# Nanobody mutations against an HTH cro/C1-type domain-containing protein from Gluconobacter

Target sequence: MPNLTKIIARNVKALRLERDLTISIFAAKAFLSEELVSEIEEGIHRPTPEELLQISEAFQISPSRLLSDH

Starting nanobody, numbered sequentially rather than by an antibody scheme: QVQLQESGGGLVQAGGSLRLSCAASGSISSNDIMGWYRQAPGKEREFVAGINGSGKAVYADSVKGRFTISRDNAKNTVYLQMNSLKPEDTAVYYCAVLKFSTDGGGINWGGVRDYWGQGTQVTVSS

A model of the two together, with the target as the first chain:
Amino acid sequence: MPNLTKIIARNVKALRLERDLTISIFAAKAFLSEELVSEIEEGIHRPTPEELLQISEAFQISPSRLLSDH
Amino acid sequence: QVQLQESGGGLVQAGGSLRLSCAASGSISSNDIMGWYRQAPGKEREFVAGINGSGKAVYADSVKGRFTISRDNAKNTVYLQMNSLKPEDTAVYYCAVLKFSTDGGGINWGGVRDYWGQGTQVTVSS
Repeated sequence: MPNLTKIIARNVKALRLERDLTISIFAAKAFLSEELVSEIEEGIHRPTPEELLQISEAFQISPSRLLSDH
Repeated sequence: QVQLQESGGGLVQAGGSLRLSCAASGSISSNDIMGWYRQAPGKEREFVAGINGSGKAVYADSVKGRFTISRDNAKNTVYLQMNSLKPEDTAVYYCAVLKFSTDGGGINWGGVRDYWGQGTQVTVSS
């Protein structure tokens, strides 16, 4: 079962909440739409490699941490 | 499968510049993310900059405006131009690749792996 989309969803949501960011503020920081962020966090949208870069910059982490099951 | 070799580190005075290079052996595609990380003594390794094959670059806030990442796809090489260096930039700099495998026209997400270089020392003296 390919659960990488769900792993990313969990990590993005956890990191956003850890930093006390709303979806609106995080989306602005990442240059993504609020709808796309919501779909990522719901496990509906699998981020492209470019979107992973944008998310990693917004969180100030490596892109590989977004893919980590830990 | 992929081996990474950093070069270009050294000792430089504050305000100076260095250019780091990292050559990858093996297959690197446009979907793969190449990047730079650093680790100062007694600190955790931190993200510095990342870039994909189309040239989309991202930066840690601490280096934005001073560092520039670039990539030469023909040479499978990523560069980090470091300007206006400060003593707090002193660290071992690591090159890394987040590799997205492909099979027949799509990304094989089950085969995503990262690869790391051995690091190069950058020392910025005041």

All structures and binding effects here are computed predictions, not measurements.

## Design 1: V58Y

The predicted effect of V58Y on binding is detrimental. In the starting nanobody, V58 in CDR2 rests against the target's L53 and E57. The tyrosine variant has no reliable pose, so its contacts cannot be read, though a large ring may be hard to fit where valine sits. The starting design remains the incumbent, meaning the best so far.

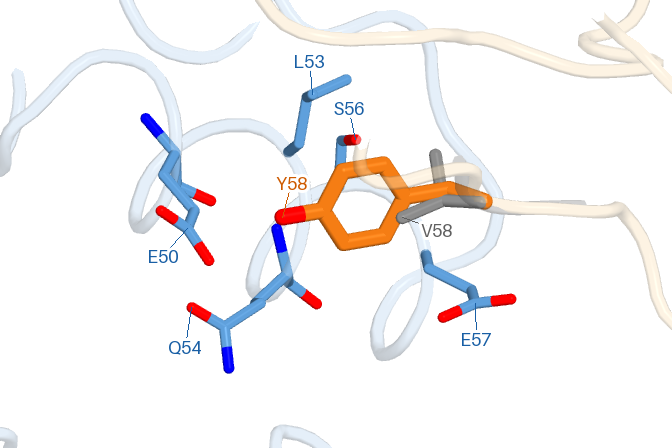
V58Y, with the variant laid onto the earlier design's pose, near target E50, L53, Q54, S56 and E57 (old side chain gray, new one orange, target residues blue). In every panel, a dashed line is a polar contact in that particular model; the text counts only contacts that most of the models share.

## Design 2: N31Q and L98I

Benchmarked against the incumbent, the N31Q/L98I variant ranks lower for predicted binding. N31 in CDR1 only grazes target P49, whereas L98 in CDR3 nestles against target P63, S64 and L67. Isoleucine branches closer to the backbone and might spoil that fit, but the variant's pose is uncertain and neither mutation is isolated. Both are dropped.

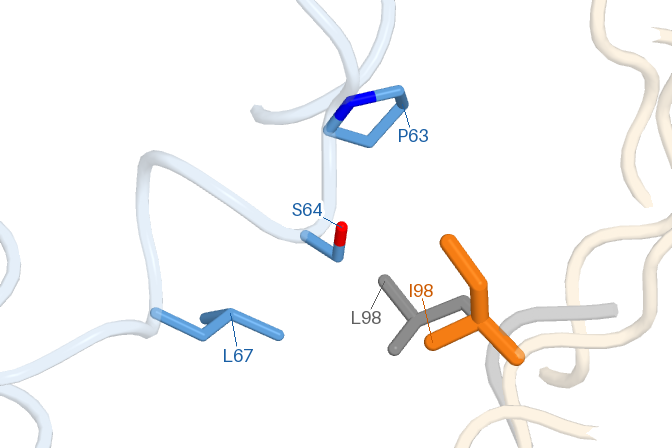
L98I beside target P63, S64 and L67.

## Design 3: N52I

Here is the computed call for N52I: binding is sharply up. The CDR2 asparagine lies against target L53, and isoleucine keeps that contact while also reaching target E50. A nonpolar side chain plausibly makes a better neighbor for the leucine and for the carbon stem of the glutamate. Framework D61 also gains a hydrogen bond to target Q60. This design becomes the incumbent.

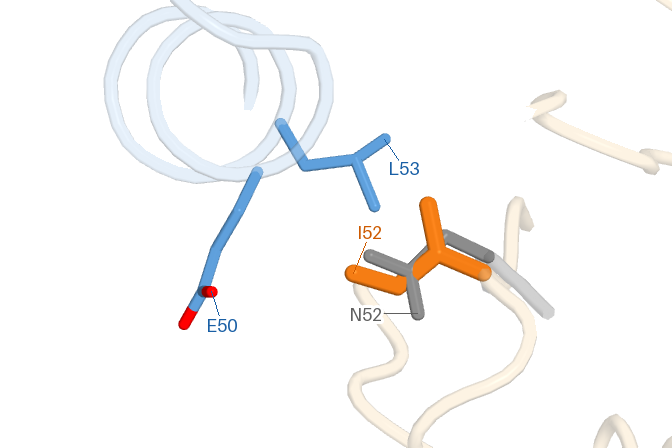
N52I with target E50 and L53.

## Design 4: I52S and I107G

All told, the I52S/I107G variant is predicted to bind the target more strongly. Serine gives up the isoleucine's contact with target L53 but hydrogen-bonds to target E50, as the nearby binder S54 now does too. Small hydroxyl donors are natural partners for a carboxylate, so position 52 apparently has both a nonpolar and a polar option.

In CDR3, I107 only brushes target T48, and glycine has no persistent contact. The serine offers the more visible explanation, but the credit cannot be divided. Both mutations carry forward.

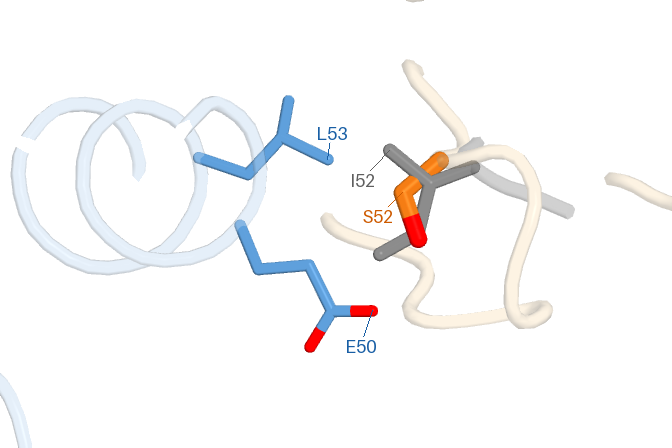
I52S with target E50 and L53.

## Design 5: S52E

Once S52E is made, the modelled interaction with the target is badly undermined. The mutation replaces a hydrogen-bond donor to target E50 with a longer, negatively charged side chain. Repulsion between the glutamates is a reasonable inference, although there is no dependable pose to confirm it. S52 stays.

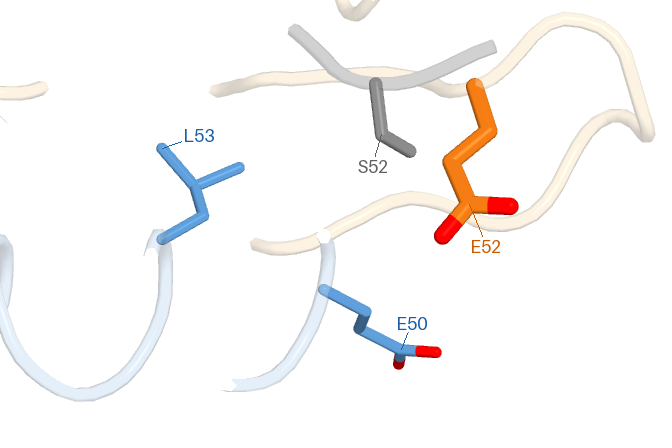
S52E near target E50 and L53.

## Design 6: V58F and V112I

Once V58F and V112I are introduced, the predicted interaction weakens greatly. In CDR3, isoleucine touches target L67 just as valine does. In CDR2, phenylalanine keeps target L53 but trades E57 for E50 and Q54.

The framework contacts change too: binder F47 moves from target S62 and P63 to L53 and E57, and binder D61 ends up near the like-charged E57. Binder Y59 also loses its backbone hydrogen bond to E57. The ring at 58 is the likelier culprit, but the pairing leaves that unproven, and neither mutation is kept.

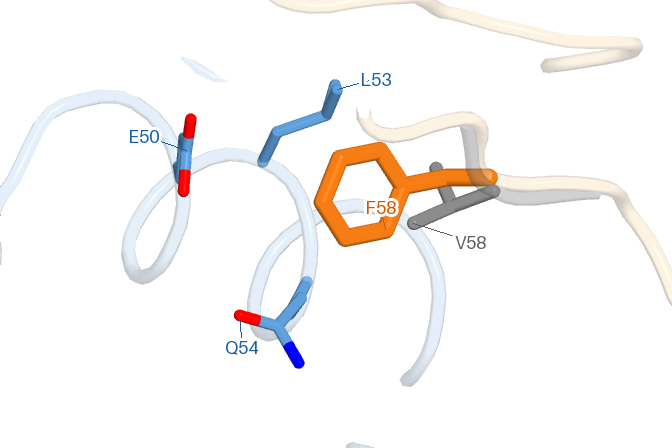
V58F near target E50, L53 and Q54, with the old binder laid onto the new pose.

## Design 7: V58Y with S52 and G107 in place

The effect of V58Y on computed binding is strongly detrimental in this background. Tyrosine retains the valine's contacts with target L53 and E57, extends to E50 and Q54, and hydrogen-bonds to E50. That looks like a richer interface, so the contacts alone do not explain the loss. The ring may be too bulky to sit comfortably against this helix. V58 stays.

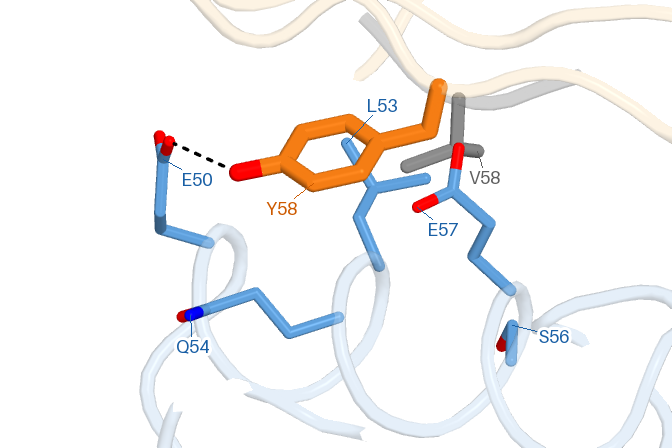
V58Y among target E50, L53, Q54, S56 and E57.

## Design 8: D114E

Compared with the incumbent, the D114E variant ranks higher for predicted binding. The CDR3 aspartate has no lasting contact with the target, while glutamate just reaches target S64. The extra methylene may bring the carboxylate within range of the serine hydroxyl, though so faint a contact is thin evidence. E114 joins the incumbent.

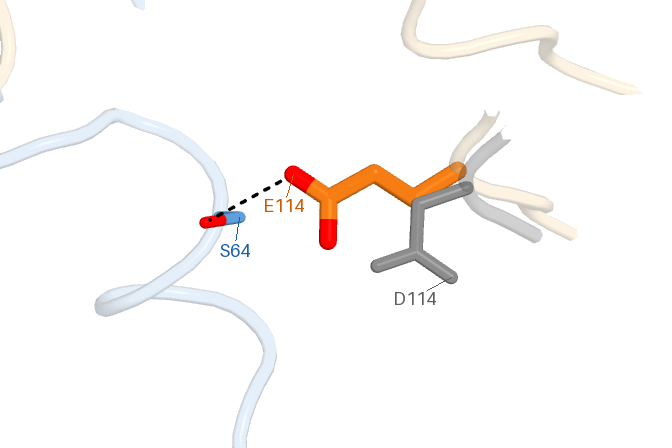
D114E near target S64.

## Design 9: E114A

The model's call for E114A is that binding is far down. Alanine loses the light contact with target S64, and binder L98 comes away from target P63. Binder Y37 gains a hydrogen bond to target S62 and binder W109 meets target L52, but these do not compensate. The glutamate seems to matter more than its modest contact suggests, perhaps by helping to position CDR3. It is retained.

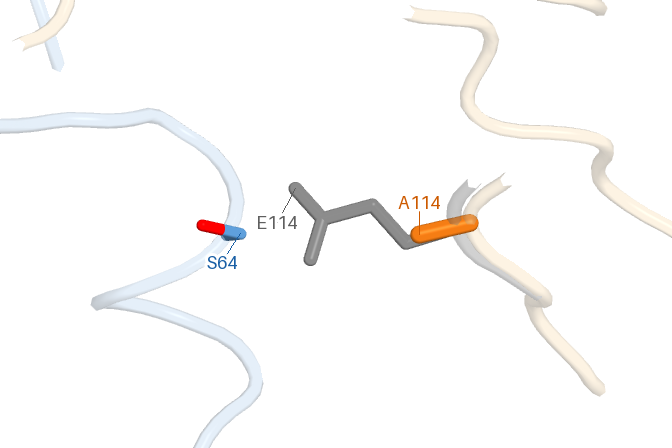
E114A near target S64.

## Design 10: V58Y with E114 in place

Overall, this V58Y variant is expected to bind the target much more weakly. Tyrosine again adds target Q54 and a hydrogen bond with E50 to the valine's L53 and E57 contacts. This time binder F47 also loses touch with target S62, which hints that accommodating the ring disturbs the neighboring framework. The incumbent is unchanged.

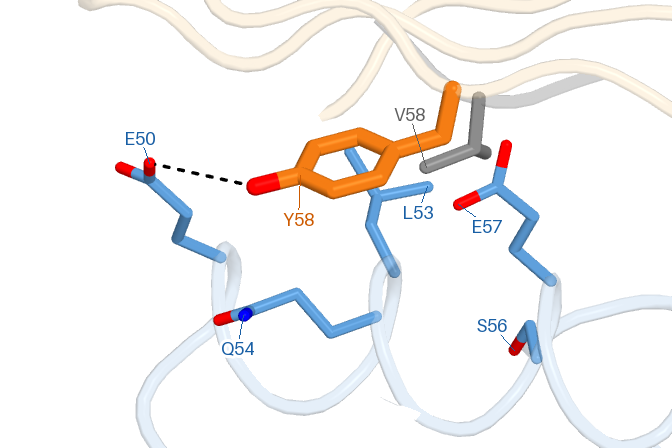
V58Y with target E50, L53, Q54, S56 and E57.

## Design 11: S52N and V58Y

With S52N and V58Y made together, the predicted interaction is severely undermined. S52 only skims target E50 and L53 in the current incumbent, and asparagine hydrogen-bonds to E50. Tyrosine contacts target E50, L53 and Q54 but lacks the valine's hold on E57.

The pose shifts. Binder Y37 leaves target S62, binder F47 swaps S62 and P63 for L53 and E57, and binder W109 picks up target P47. The F47 change echoes the V58F-containing design, again pointing to bulk at 58, while the effect of S52N itself is unresolved. Both mutations are discarded.

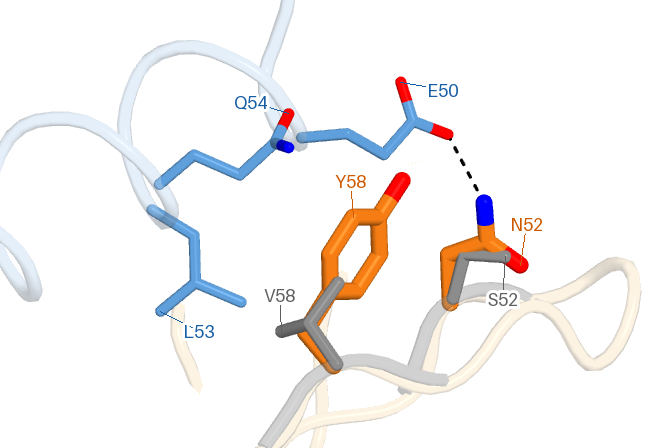
S52N and V58Y near target E50, L53 and Q54, with the old binder laid onto the new pose.

## Design 12: V112W

Once V112W is introduced, the modelled interaction between nanobody and target strengthens. Valine touches only target L67, whereas tryptophan spans target L4, S64 and L67 and hydrogen-bonds to the L67 backbone. The indole seems well suited here, offering a broad face for the leucines and an NH for a backbone carbonyl.

The rest of CDR3 adjusts, with F100 exchanging target P49 for L67 and W109 losing hydrogen bonds to target R46 and P47. The balance is still favorable, and W112 carries forward.

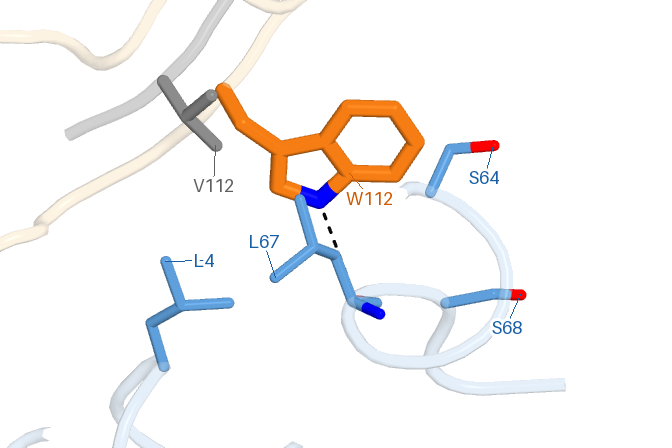
V112W with target L4, S64, L67 and S68.

## Design 13: F100L

The predicted effect of F100L on binding is roughly neutral. The CDR3 phenylalanine sits against target L4, L52 and L67, while leucine settles by target P49 instead. The backbone of binder S101 gains a hydrogen bond to target R46, which may offset the lost nonpolar contact. With no clear gain, F100 stays.

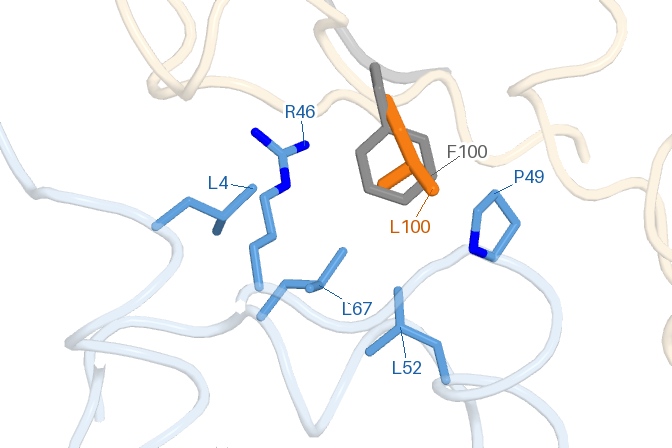
F100L among target L4, R46, P49, L52 and L67.

## Design 14: E114Y

Set against the incumbent, the E114Y variant ranks lower for computed binding. With W112 present, E114 hydrogen-bonds to target S64, and tyrosine merely leans on that serine. Binder L98 loses target P63 and S64, while binder Y37 gains a hydrogen bond to target S62. Alanine brings similar changes, suggesting that glutamate's combination of reach and charge helps keep L98 seated. E114 remains.

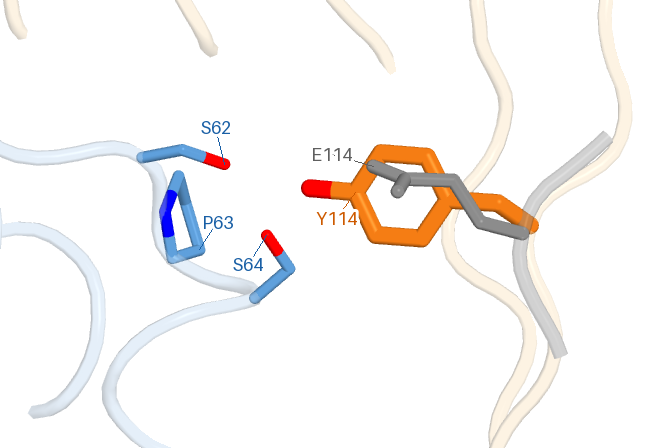
E114Y beside target S62, P63 and S64.

## Design 15: G107V

The predicted call for G107V is that binding is about flat. In the incumbent, the G107 backbone hydrogen-bonds to target R46, and valine makes no consistent target contact. Losing that bond costs little, so neither it nor glycine's flexibility appears essential to this part of CDR3. The incumbent keeps G107.

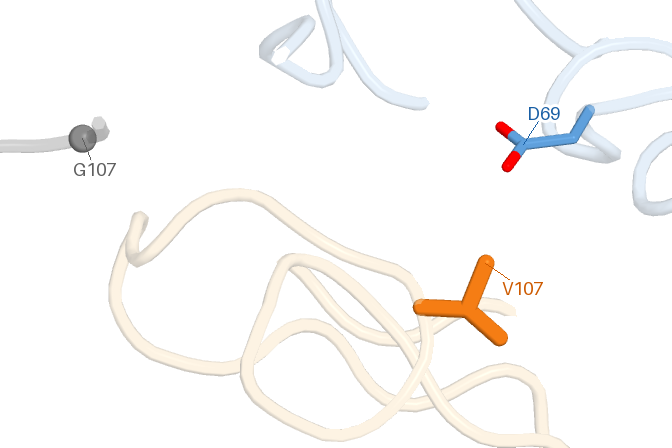
G107V with target D69, the old binder laid onto the new pose.

## Design 16: G50E

On balance, the G50E variant is predicted to bind the target more weakly. Binder G50 in CDR2 is only just in touch with target L53. The new glutamate presses against target L53 and P63, and binder F47 shifts from P63 to target I61. Placing a charge between nonpolar residues probably carries a desolvation cost, and the added bulk may crowd F47. Glycine stays.

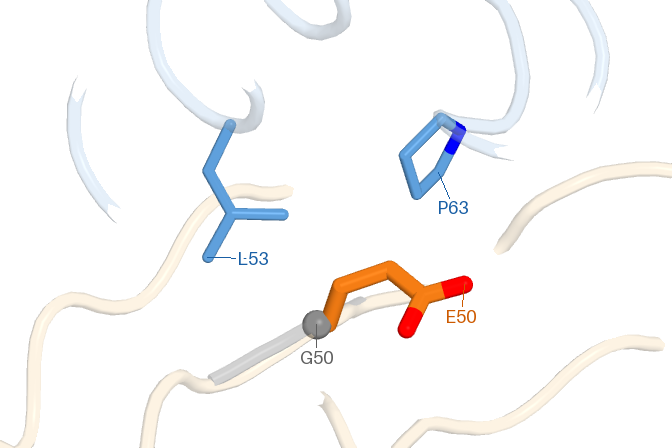
Binder mutation G50E against target L53 and P63.

## Design 17: G110D

Once G110D is made, the modelled interaction is preserved much as in the incumbent. The CDR3 glycine has glancing contact with target M1, and aspartate is similarly marginal at target L4 and R46. An acid near an arginine might be expected to help, but no salt bridge appears. The mutation is not adopted.

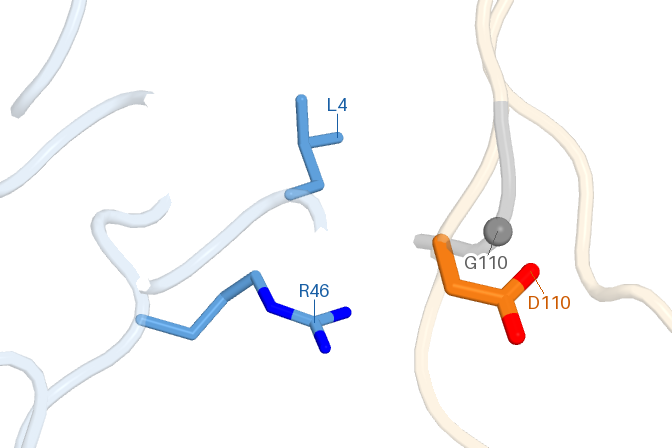
G110D near target L4 and R46.

## Design 18: N31Y

With N31Y introduced, the predicted interaction persists essentially unaltered. The CDR1 asparagine grazes target P49, and tyrosine makes fuller contact with it. Aromatic rings often pair well with proline, but this contact may be too peripheral to add much. N31 stays.

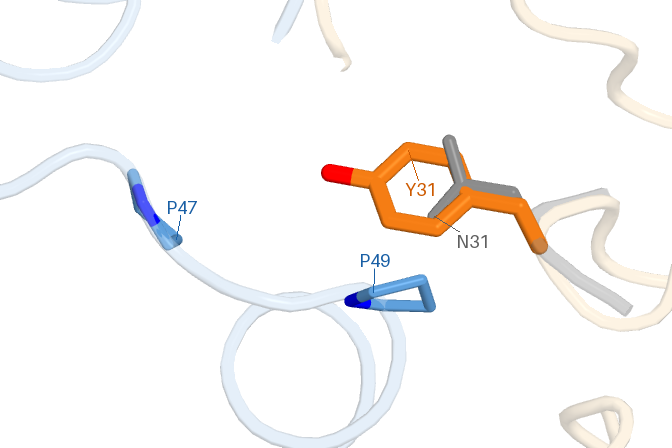
N31Y near target P47 and P49.

## The overall best design

Design 12 finishes on top, with a confidently modelled interface and much stronger predicted binding than the start. Its net mutations are N52S, I107G, V112W and D114E.

Final sequence: QVQLQESGGGLVQAGGSLRLSCAASGSISSNDIMGWYRQAPGKEREFVAGISGSGKAVYADSVKGRFTISRDNAKNTVYLQMNSLKPEDTAVYYCAVLKFSTDGGGGNWGGWREYWGQGTQVTVSS

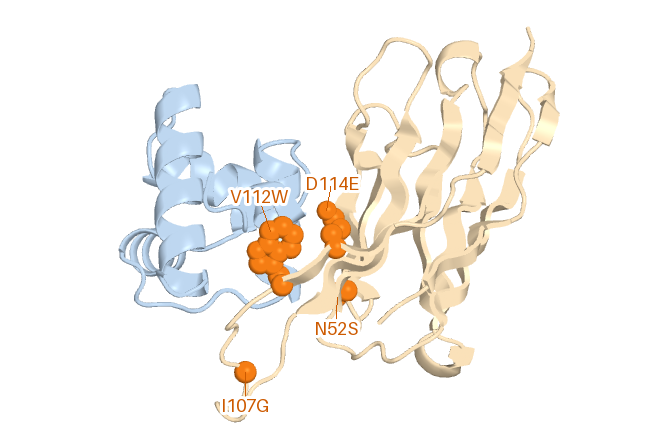
The whole final complex, with the target pale blue, the binder pale orange and side chains that differ from the start shown as orange spheres.

## What this target wants from a binder

The predictions favor hydrophobic CDR3 side chains over the target's L4, L52, P63 and L67. Binder L98, F100, W109 and W112 cover this surface, and tryptophan at 112 adds both breadth and a hydrogen bond to the target backbone. Leucine is tolerated at 100. Beside target S64, glutamate at binder position 114 is preferred to aspartate, alanine or tyrosine.

Along the target helix bearing E50, L53 and E57, the predictions favor compact side chains: valine at binder 58, glycine at 50, and hydroxyl donors at 52 and 54 facing target E50. Isoleucine at 52 also improves on the original asparagine, and serine's advantage over it is seen only together with I107G.

The best model also keeps binder I33 against target P49 and L53, Y37 against S62, and F47 against S62 and P63. Binder Y59 and D61 hydrogen-bond to target Q60, and binder K64 forms a salt bridge with target E57. None of these binder residues is mutated here, so their importance is inferred from contacts alone.

The predictions argue against glutamate at binder 50 or 52 and against aromatic rings at 58, even when a ring adds contacts. The single mutations at 31, 107 and 110 change little, so those positions look more permissive.